# Fitting a nanobody to the strands of Igni_1272

A protein surface that mixes charged and greasy side chains poses an awkward problem: a partner must cover the nonpolar patches while compensating for the water it strips from nearby charges. The site on Igni_1272, a UPF0179 protein from Ignicoccus, is such a surface, built largely from strands and loops. Every structure and outcome described here is computed, and none is measured.

Target sequence: MKKVLPVPKEFKPGDRFVAVGTLPLCEGCMLKERCEEYKRGWIYEVKGKVGLVEHDCKVHGKVVMGEVEEVGIPLILPKRLAIEGATVEYTPSKCTNKKCPHWRDCTAPWGERVKVKVREVLEEVQCPLGLPLVRVIGVPVEVKRRTRRNIKKGKGGHGKRGLAP

Starting nanobody: EVQLQASGGGLVQAGGSLRLSCAASGSTSDIRGMAWYRQSPGKERELVAKSNSDFKIYADSVKGRFTISNDAAKNTVDLQMNSLKPEDTAVYYCNALLRKRSAYYIRFSNVWGQGTQVTVSS

Folding the sequences together gives this model.
């Protein structure tokens, strides 16, 4: 689905990025409601810019309105499961090595279990423990995000959902 | 900023060979993979070969004839093209996939080299 949303000025057509949505710094920004349309943690692809008007942004410096398309969510999977076109059930790692530069990506806040179709294998991940891991783009097959929904409805897991990045 | 410099194109007879070379300079630690693409007049740019760490992918039309190789120490990627056919005639482009991470975003972008013409005469 294509949308017209604020995009950092330096991003070019074909670039992909993990959306951050809004942050406390966005309070009072005239584009805040447009930035809230981003699904936080999802990958979007820049399709083009709409006009030349730049807006100041405390998060990105300068943004312009741009056409973007949802691509999927980033996941780190075992290499053996990362077959393009295959559907897998993602289970976040319980790794405790917080000094690992990939720790947040391996323990990501998409809930404990999400079925995804592997769209694209992006790169190998250099795991300090030597595990054969890759980063992929996954397209959610089932739309229920039980853990996220429960936290928003006041269940006790609210503080555990860590914000990406 | 990453810059790519491609070389090695030219004119060759059918059945001949050419070796394309691409060197990356600048912030090369951002590179996650390198590739060769080609584009014939009136056609879309197509992947020829891709090297992402341990994985190498070839277009079906070039399997067994072309070999991609990389030298991490020199940040180069080469394409050895053997048994060339007139249909391999195209402008060949080197490509690098970059990943940049900051406090507020992760961005994946492509950097392209200048095209180099390969012409295979019958």
């Amino acid at each position: 689905m294509k949308k017209v949303l604020p995009v950092p000025k330096e991003f070019k057509p074909g670039d992909r990025f993990v959306a951050v949505g809004t942050l406390p710094l966005c309070e009072g920004c005239m584009l805040k409601e447009r930035c809230e349309e981003y699904k936080r943690g999802w990958i979007y692809e820049v399709k083009g810019k709409v006009g030349l008007v730049e807006h100041d942004c405390k998060v990105h410096g300068k943004v312009v309105m741009g056409e973007v398309e949802e691509v999927g969510i980033p996941l780190i999977l075992p290499k053996r499961l990362a077959i393009e076109g295959a559907t897998v059930e993602y289970t976040p790692s319980k790794c405790t090595n917080k000094k690992c530069p990939h720790w947040r990506d391996c323990t990501a806040p998409w809930g404990e279990r999400v079925k995804v179709k592997v769209r694209e294998v992006l790169e190998e991940v250099q795991c300090p423990l030597g595990l054969p891991l890759v980063r992929v783009i996954g397209v959610p097959v089932e739309v229920k995000r039980r853990t996220r929904r429960n936290i928003k409805k006041g269940k006790g897991g609210h503080g555990k959902r860590g914000l990406a990045p | 900023e990453v810059q790519l410099q491609a070389s090695g194109g030219g004119l060759v007879q059918a059945g001949g060979s050419l070796r394309l070379s691409c060197a990356a300079s600048g912030s090369t630690s951002d590179i996650r993979g390198m590739a060769w693409y080609r584009q014939s007049p009136g056609k879309e740019r197509e992947l020829v070969a891709k090297s992402n760490s341990d994985f190498k992918i070839y277009a079906d039309s070039v399997k067994g004839r072309f070999t991609i190789s990389n030298d991490a120490a020199k940040n180069t990627v080469d394409l050895q093209m053997n048994s060339l056919k007139p249909e391999d005639t195209a402008v060949y482009y080197c490509n690098a996939l970059l990943r940049k991470r900051s406090a507020y975003y992760i961005r994946f972008s492509n950097v392209w080299g200048q095209g180099t013409q390969v012409t295979v005469s019958s």

Numbering runs sequentially along each chain, without an antibody scheme. The nanobody's CDR3 pairs its backbone with target R16 and V18, while CDR2 lies near target K79 and E124. Each round modifies the best design so far, the baseline.

## CDR2 and the CDR3 strand

Round 1 makes the CDR2 replacement F55->Y, where the phenylalanine rests against target K79 and E124. The prediction is essentially unchanged, so the baseline stays. Tyrosine contacts target A82 and V121 and hydrogen-bonds to the A82 backbone, apparently trading one set of contacts for an equivalent one.

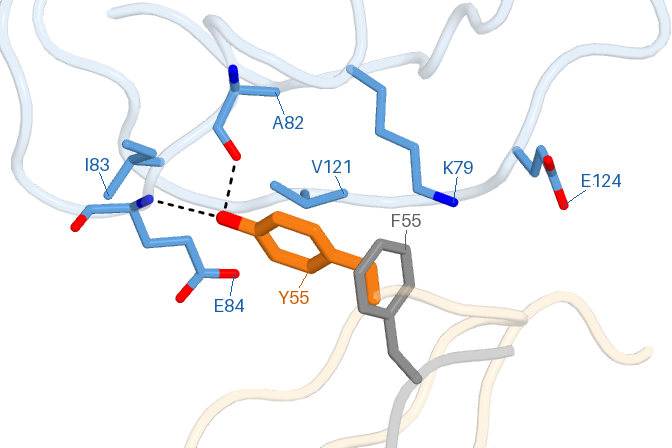
F55->Y near target K79, A82, V121 and E124, with the old side chain gray, the new one orange and target residues blue. Throughout, dashed lines are the polar contacts of just the one model drawn; the text counts only contacts that most of the models share.

Round 2 tries D54->T, removing a CDR2 carboxylate that sits close to the like charge of target E124. This is a predicted loss. The variant has no reliable placement on the target, so the cause is unclear, though a beta-branched residue may suit the loop poorly.

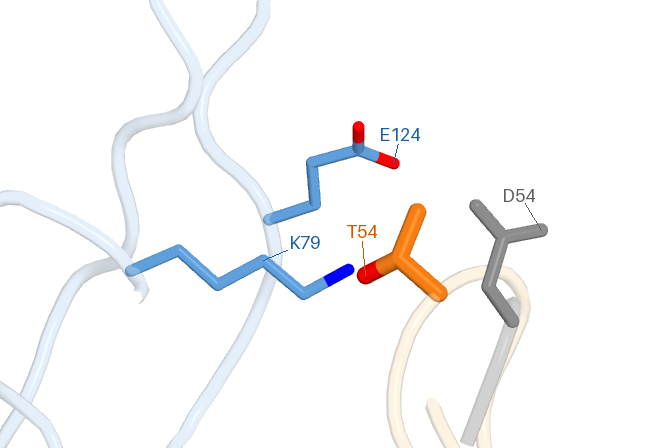
D54->T beside target K79 and E124.

In CDR3, R107 forms a salt bridge with target D15, hydrogen-bonds to the E10 backbone and lies against E10 and F11. Round 3 tests R107->N, which is computed to be unfavorable. No convincing complex emerges; a short amide plausibly supplies neither the charge nor the nonpolar surface of arginine.

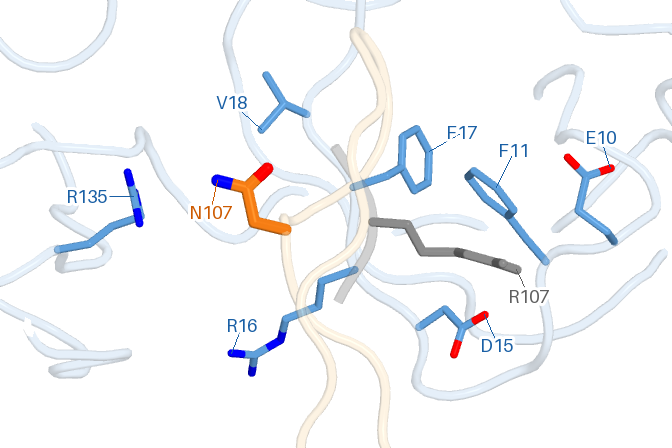
R107->N laid onto the earlier pose, near target E10, F11 and D15.

Round 4 revisits the aspartate beside target E124 with D54->N. The score is about level, and the aspartate stays. Asparagine keeps the shape without the charge and only grazes E124, suggesting that the repulsion costs little.

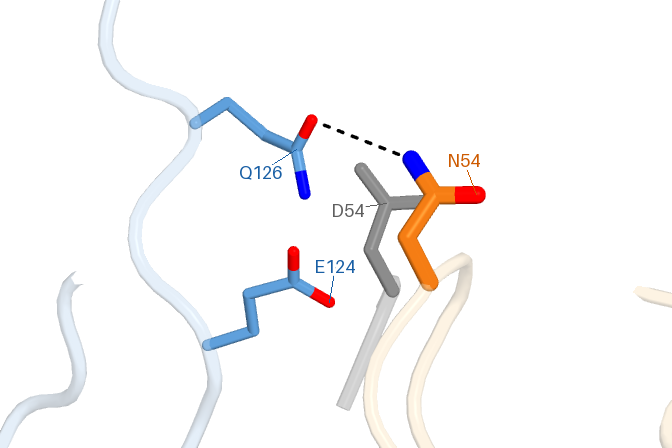
D54->N near target E124 and Q126, with the old binder laid onto the new pose.

Round 5, F55->S, removes the ring that leans on target K79 and E124. The variant is inferior by the score, and its position on the target is uncertain. Since tyrosine is tolerated, the likely deficit is the ring's broad packing surface.

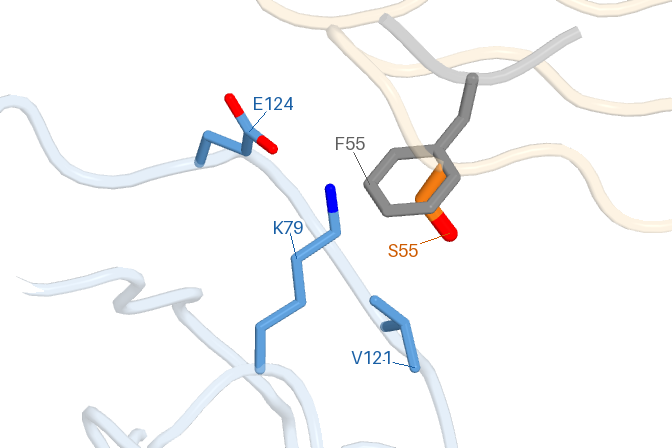
F55->S with target K79, V121 and E124.

Round 6 tries R107->L, giving up the arginine's links to target E10 and D15 and changing what lies against F11. The result is a predicted gain and becomes the baseline. Leucine packs against F11 and D15, and binder L97 now reaches target L122. Taken with the asparagine result, this suggests that nonpolar cover for F11 matters more here than a salt bridge.

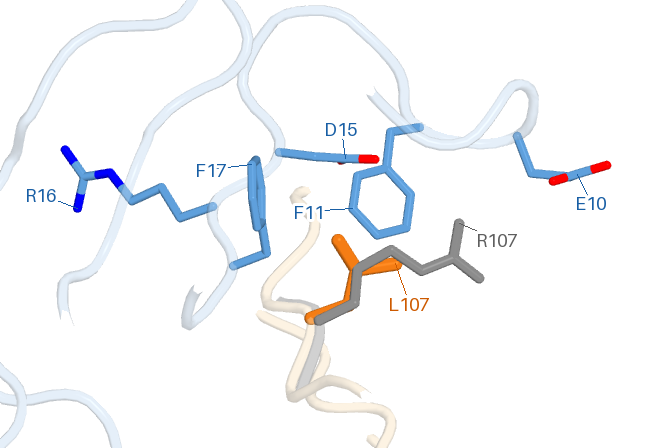
R107->L among target E10, F11, D15 and F17.

## The flanks of the paired strands

Round 7 combines D54->W, next to target E124, with S109->H, where the CDR3 serine hydrogen-bonds to target D15. The pair is computed to be unfavorable and is dropped. Tryptophan packs on E124 and hydrogen-bonds with it and K79, while histidine keeps the D15 bond. Elsewhere, binder I106 loses its packing on target V18, and binder R101 its salt bridge to target D105. The new contacts do not explain the loss, and neither replacement can be blamed alone.

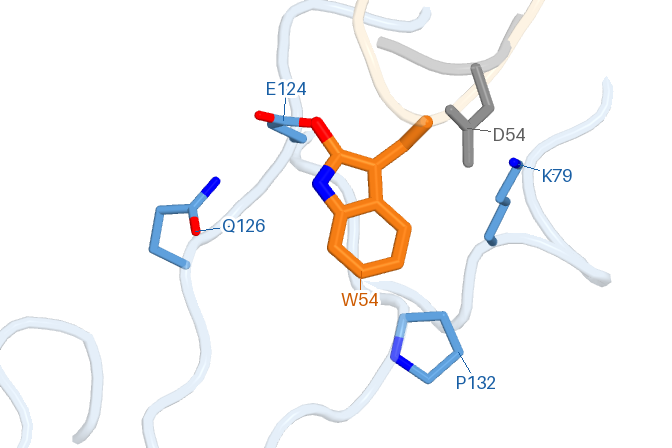
D54->W near target K79, E124 and Q126.

The CDR3 ring of Y105 lies on target F11, and round 8 makes Y105->T. The computed effect is neutral, leaving the baseline in place. Threonine hydrogen-bonds to the backbone of target V18, perhaps offsetting the missing ring. The binder's I106 and R101 lose the same contacts as in round 7, so those losses need not be costly.

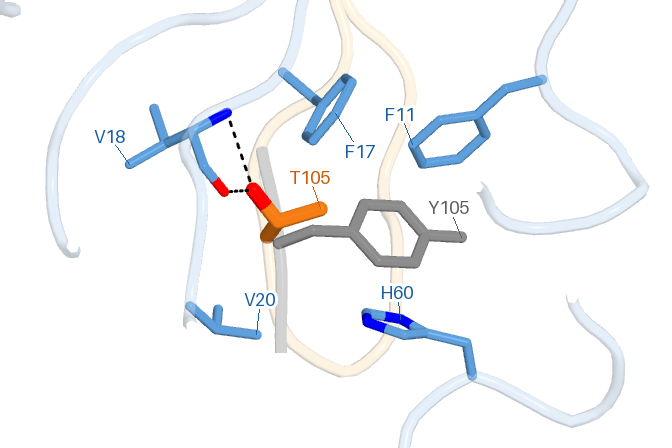
Y105->T with target F11, F17 and V18.

Round 9 pairs F55->Y with I57->L in CDR2. In this baseline F55 touches target K79, V121 and V134, and I57 touches E84. The score hardly moves, and neither is adopted. Tyrosine settles against V121 and E124 while leucine keeps the E84 contact, as might be expected of conservative changes.

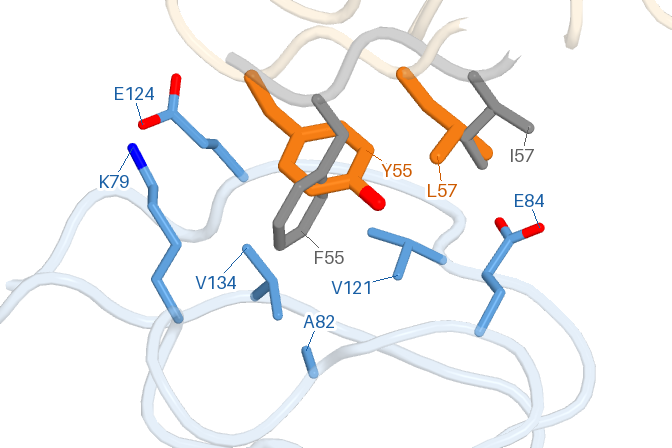
F55->Y and I57->L near target K79, E84, V121 and E124.

Round 10 combines F55->W, at that same K79, V121 and V134 patch, with R99->D, where the CDR3 arginine pairs with target E123 and lies near target R135. The predicted loss is large, with no dependable binding arrangement. Aspartate could repel E123, or the indole could be too bulky; the round cannot separate these possibilities.

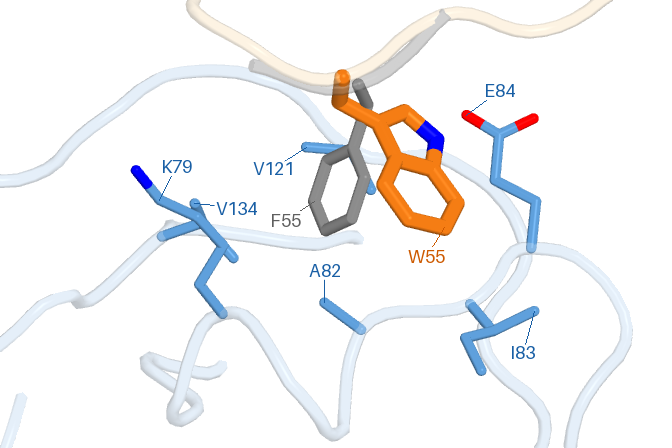
F55->W laid onto the earlier pose, near target K79, V121 and V134.

## CDR3 between D15 and E123

Round 11 makes S109->R in place of the serine that hydrogen-bonds to target D15. This is superior by the score and is carried forward. Arginine forms a salt bridge with D15 and packs along D15 and K12, which seems to outweigh the nearby positive charge of K12. The binder's I106 packing and R101 salt bridge again disappear.

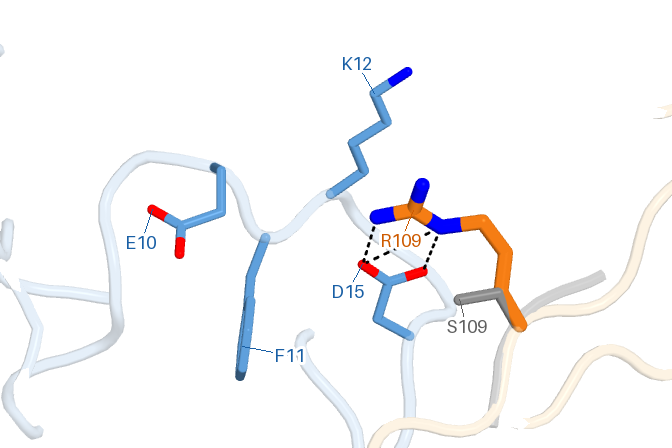
S109->R beside target E10, K12 and D15.

Binder F108 pairs its backbone with target R16 and lays its ring on L122. Round 12 adds a hydroxyl through F108->Y, a predicted gain that joins the baseline. Tyrosine retains both interactions and hydrogen-bonds to target E123, although binder R99 stops packing on that glutamate. The benefit probably comes from reaching a polar partner without sacrificing the ring.

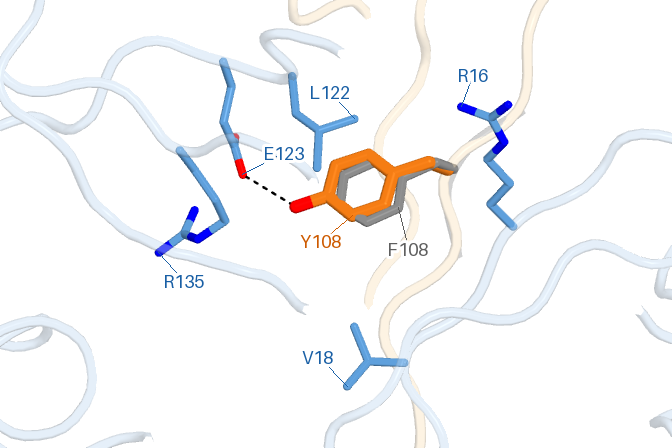
F108->Y with target R16, L122 and E123.

Round 13 tests R109->K. Besides its contacts with target K12 and D15, the arginine in this baseline hydrogen-bonds to the E10 backbone. Lysine is computed to be unfavorable, so arginine stays. The D15 salt bridge survives, but the E10 and K12 contacts go, as does the bond from binder Y108 to E123. New packing by binder R32 on E123 and F55 on E124 evidently does not compensate. Arginine's reach and flat guanidinium group appear to matter beyond its charge.

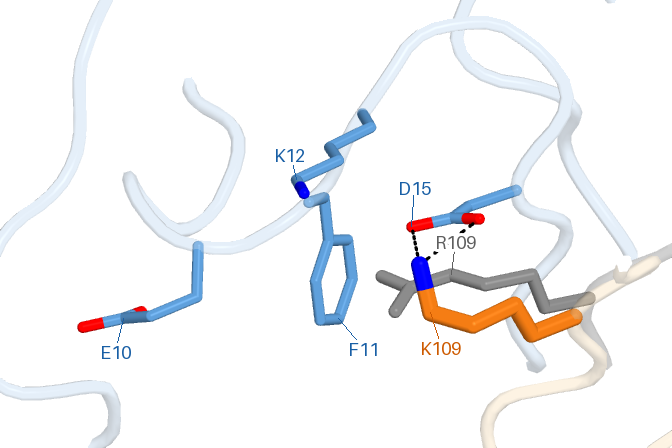
R109->K near target E10, K12 and D15.

## The L23 patch and the acidic strand

Round 14 joins Y104->P, removing a CDR3 ring from target L23 and V59, to R109->G, removing the side chain that spans target E10, K12 and D15. The design is far inferior by the score and has no trustworthy pose. Both replacements discard contacts and could disturb the loop's backbone, so their shares of the loss are unknown.

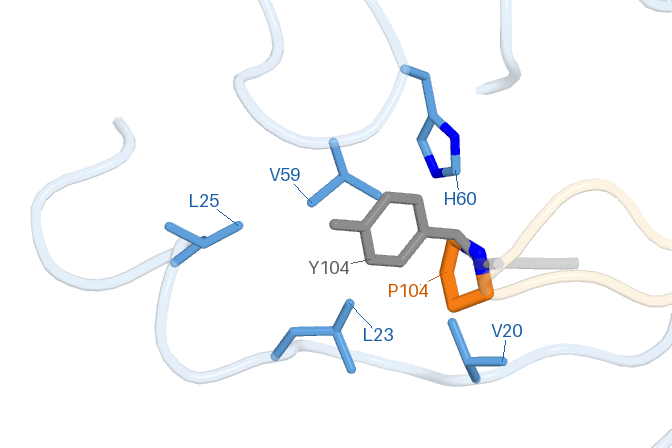
Y104->P near target V20, L23 and V59.

Round 15 combines N52->L with N110->D. In CDR2, N52 hydrogen-bonds to the backbone of target L122 and E124 and touches E123; in CDR3, N110 has no consistent partner. Together the replacements are computed to be favorable, and both are kept. Leucine lies along E123 and E124, while aspartate forms a salt bridge with target R16 despite the nearby E120. Binder R32 and Y108 gain packing on E123, and F55 shifts from V121 to E124. Either closer packing or the new ion pair could account for the gain.

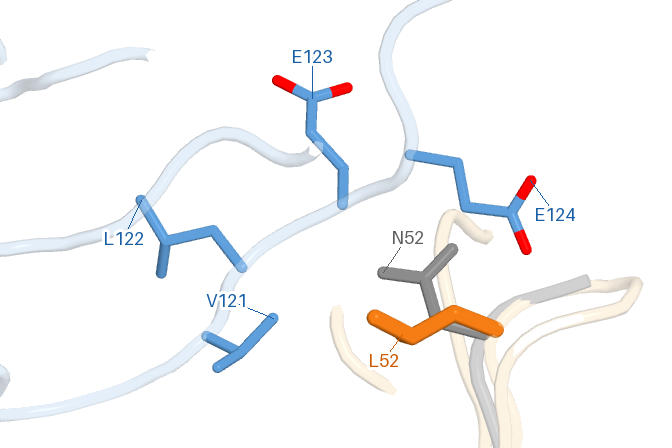
N52->L along target V121, L122, E123 and E124.

## What the target asks of a binder

The best design carries N52->L, R107->L, F108->Y, S109->R and N110->D. It is far superior to the start by the score, with a confidently predicted interface.

Final nanobody: EVQLQASGGGLVQAGGSLRLSCAASGSTSDIRGMAWYRQSPGKERELVAKSLSDFKIYADSVKGRFTISNDAAKNTVDLQMNSLKPEDTAVYYCNALLRKRSAYYILYRDVWGQGTQVTVSS

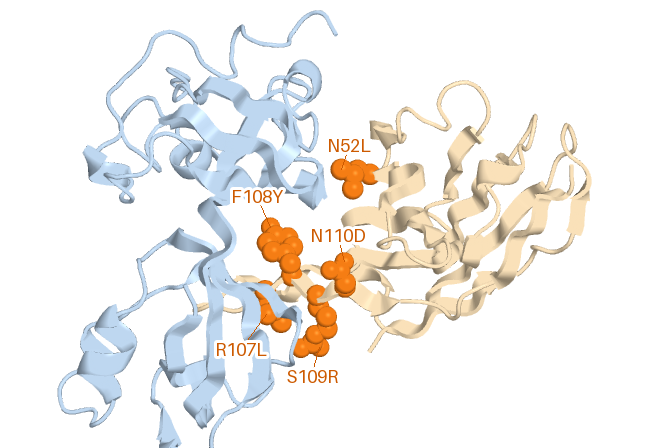
The final complex, with the target pale blue, the binder pale orange and side chains that differ from the start shown as orange spheres.

The predictions favor a CDR3 that pairs its backbone, through binder positions 106 and 108, with target V18 and R16. On that strand they favor leucine at 107 over target F11, tyrosine at 108 to cover L122 and reach E123, and arginine at 109 for D15. Leucine at 52 against E123 and E124 and aspartate at 110 opposite R16 are supported only as a pair.

Binder position 55 does best with phenylalanine or tyrosine. The modelled interface also uses binder R32 and R99 at target E123, binder K50 at E84, and binder Y104 on L23 and V59, though none is tested alone.

The predictions discourage threonine at 54, serine at 55, asparagine at 107 and lysine at 109, along with the combinations W54/H109, W55/D99 and P104/G109. Charge matching alone is a poor guide: neutralizing binder D54 brings no predicted gain, while trading the salt bridge at 107 for leucine's packing does.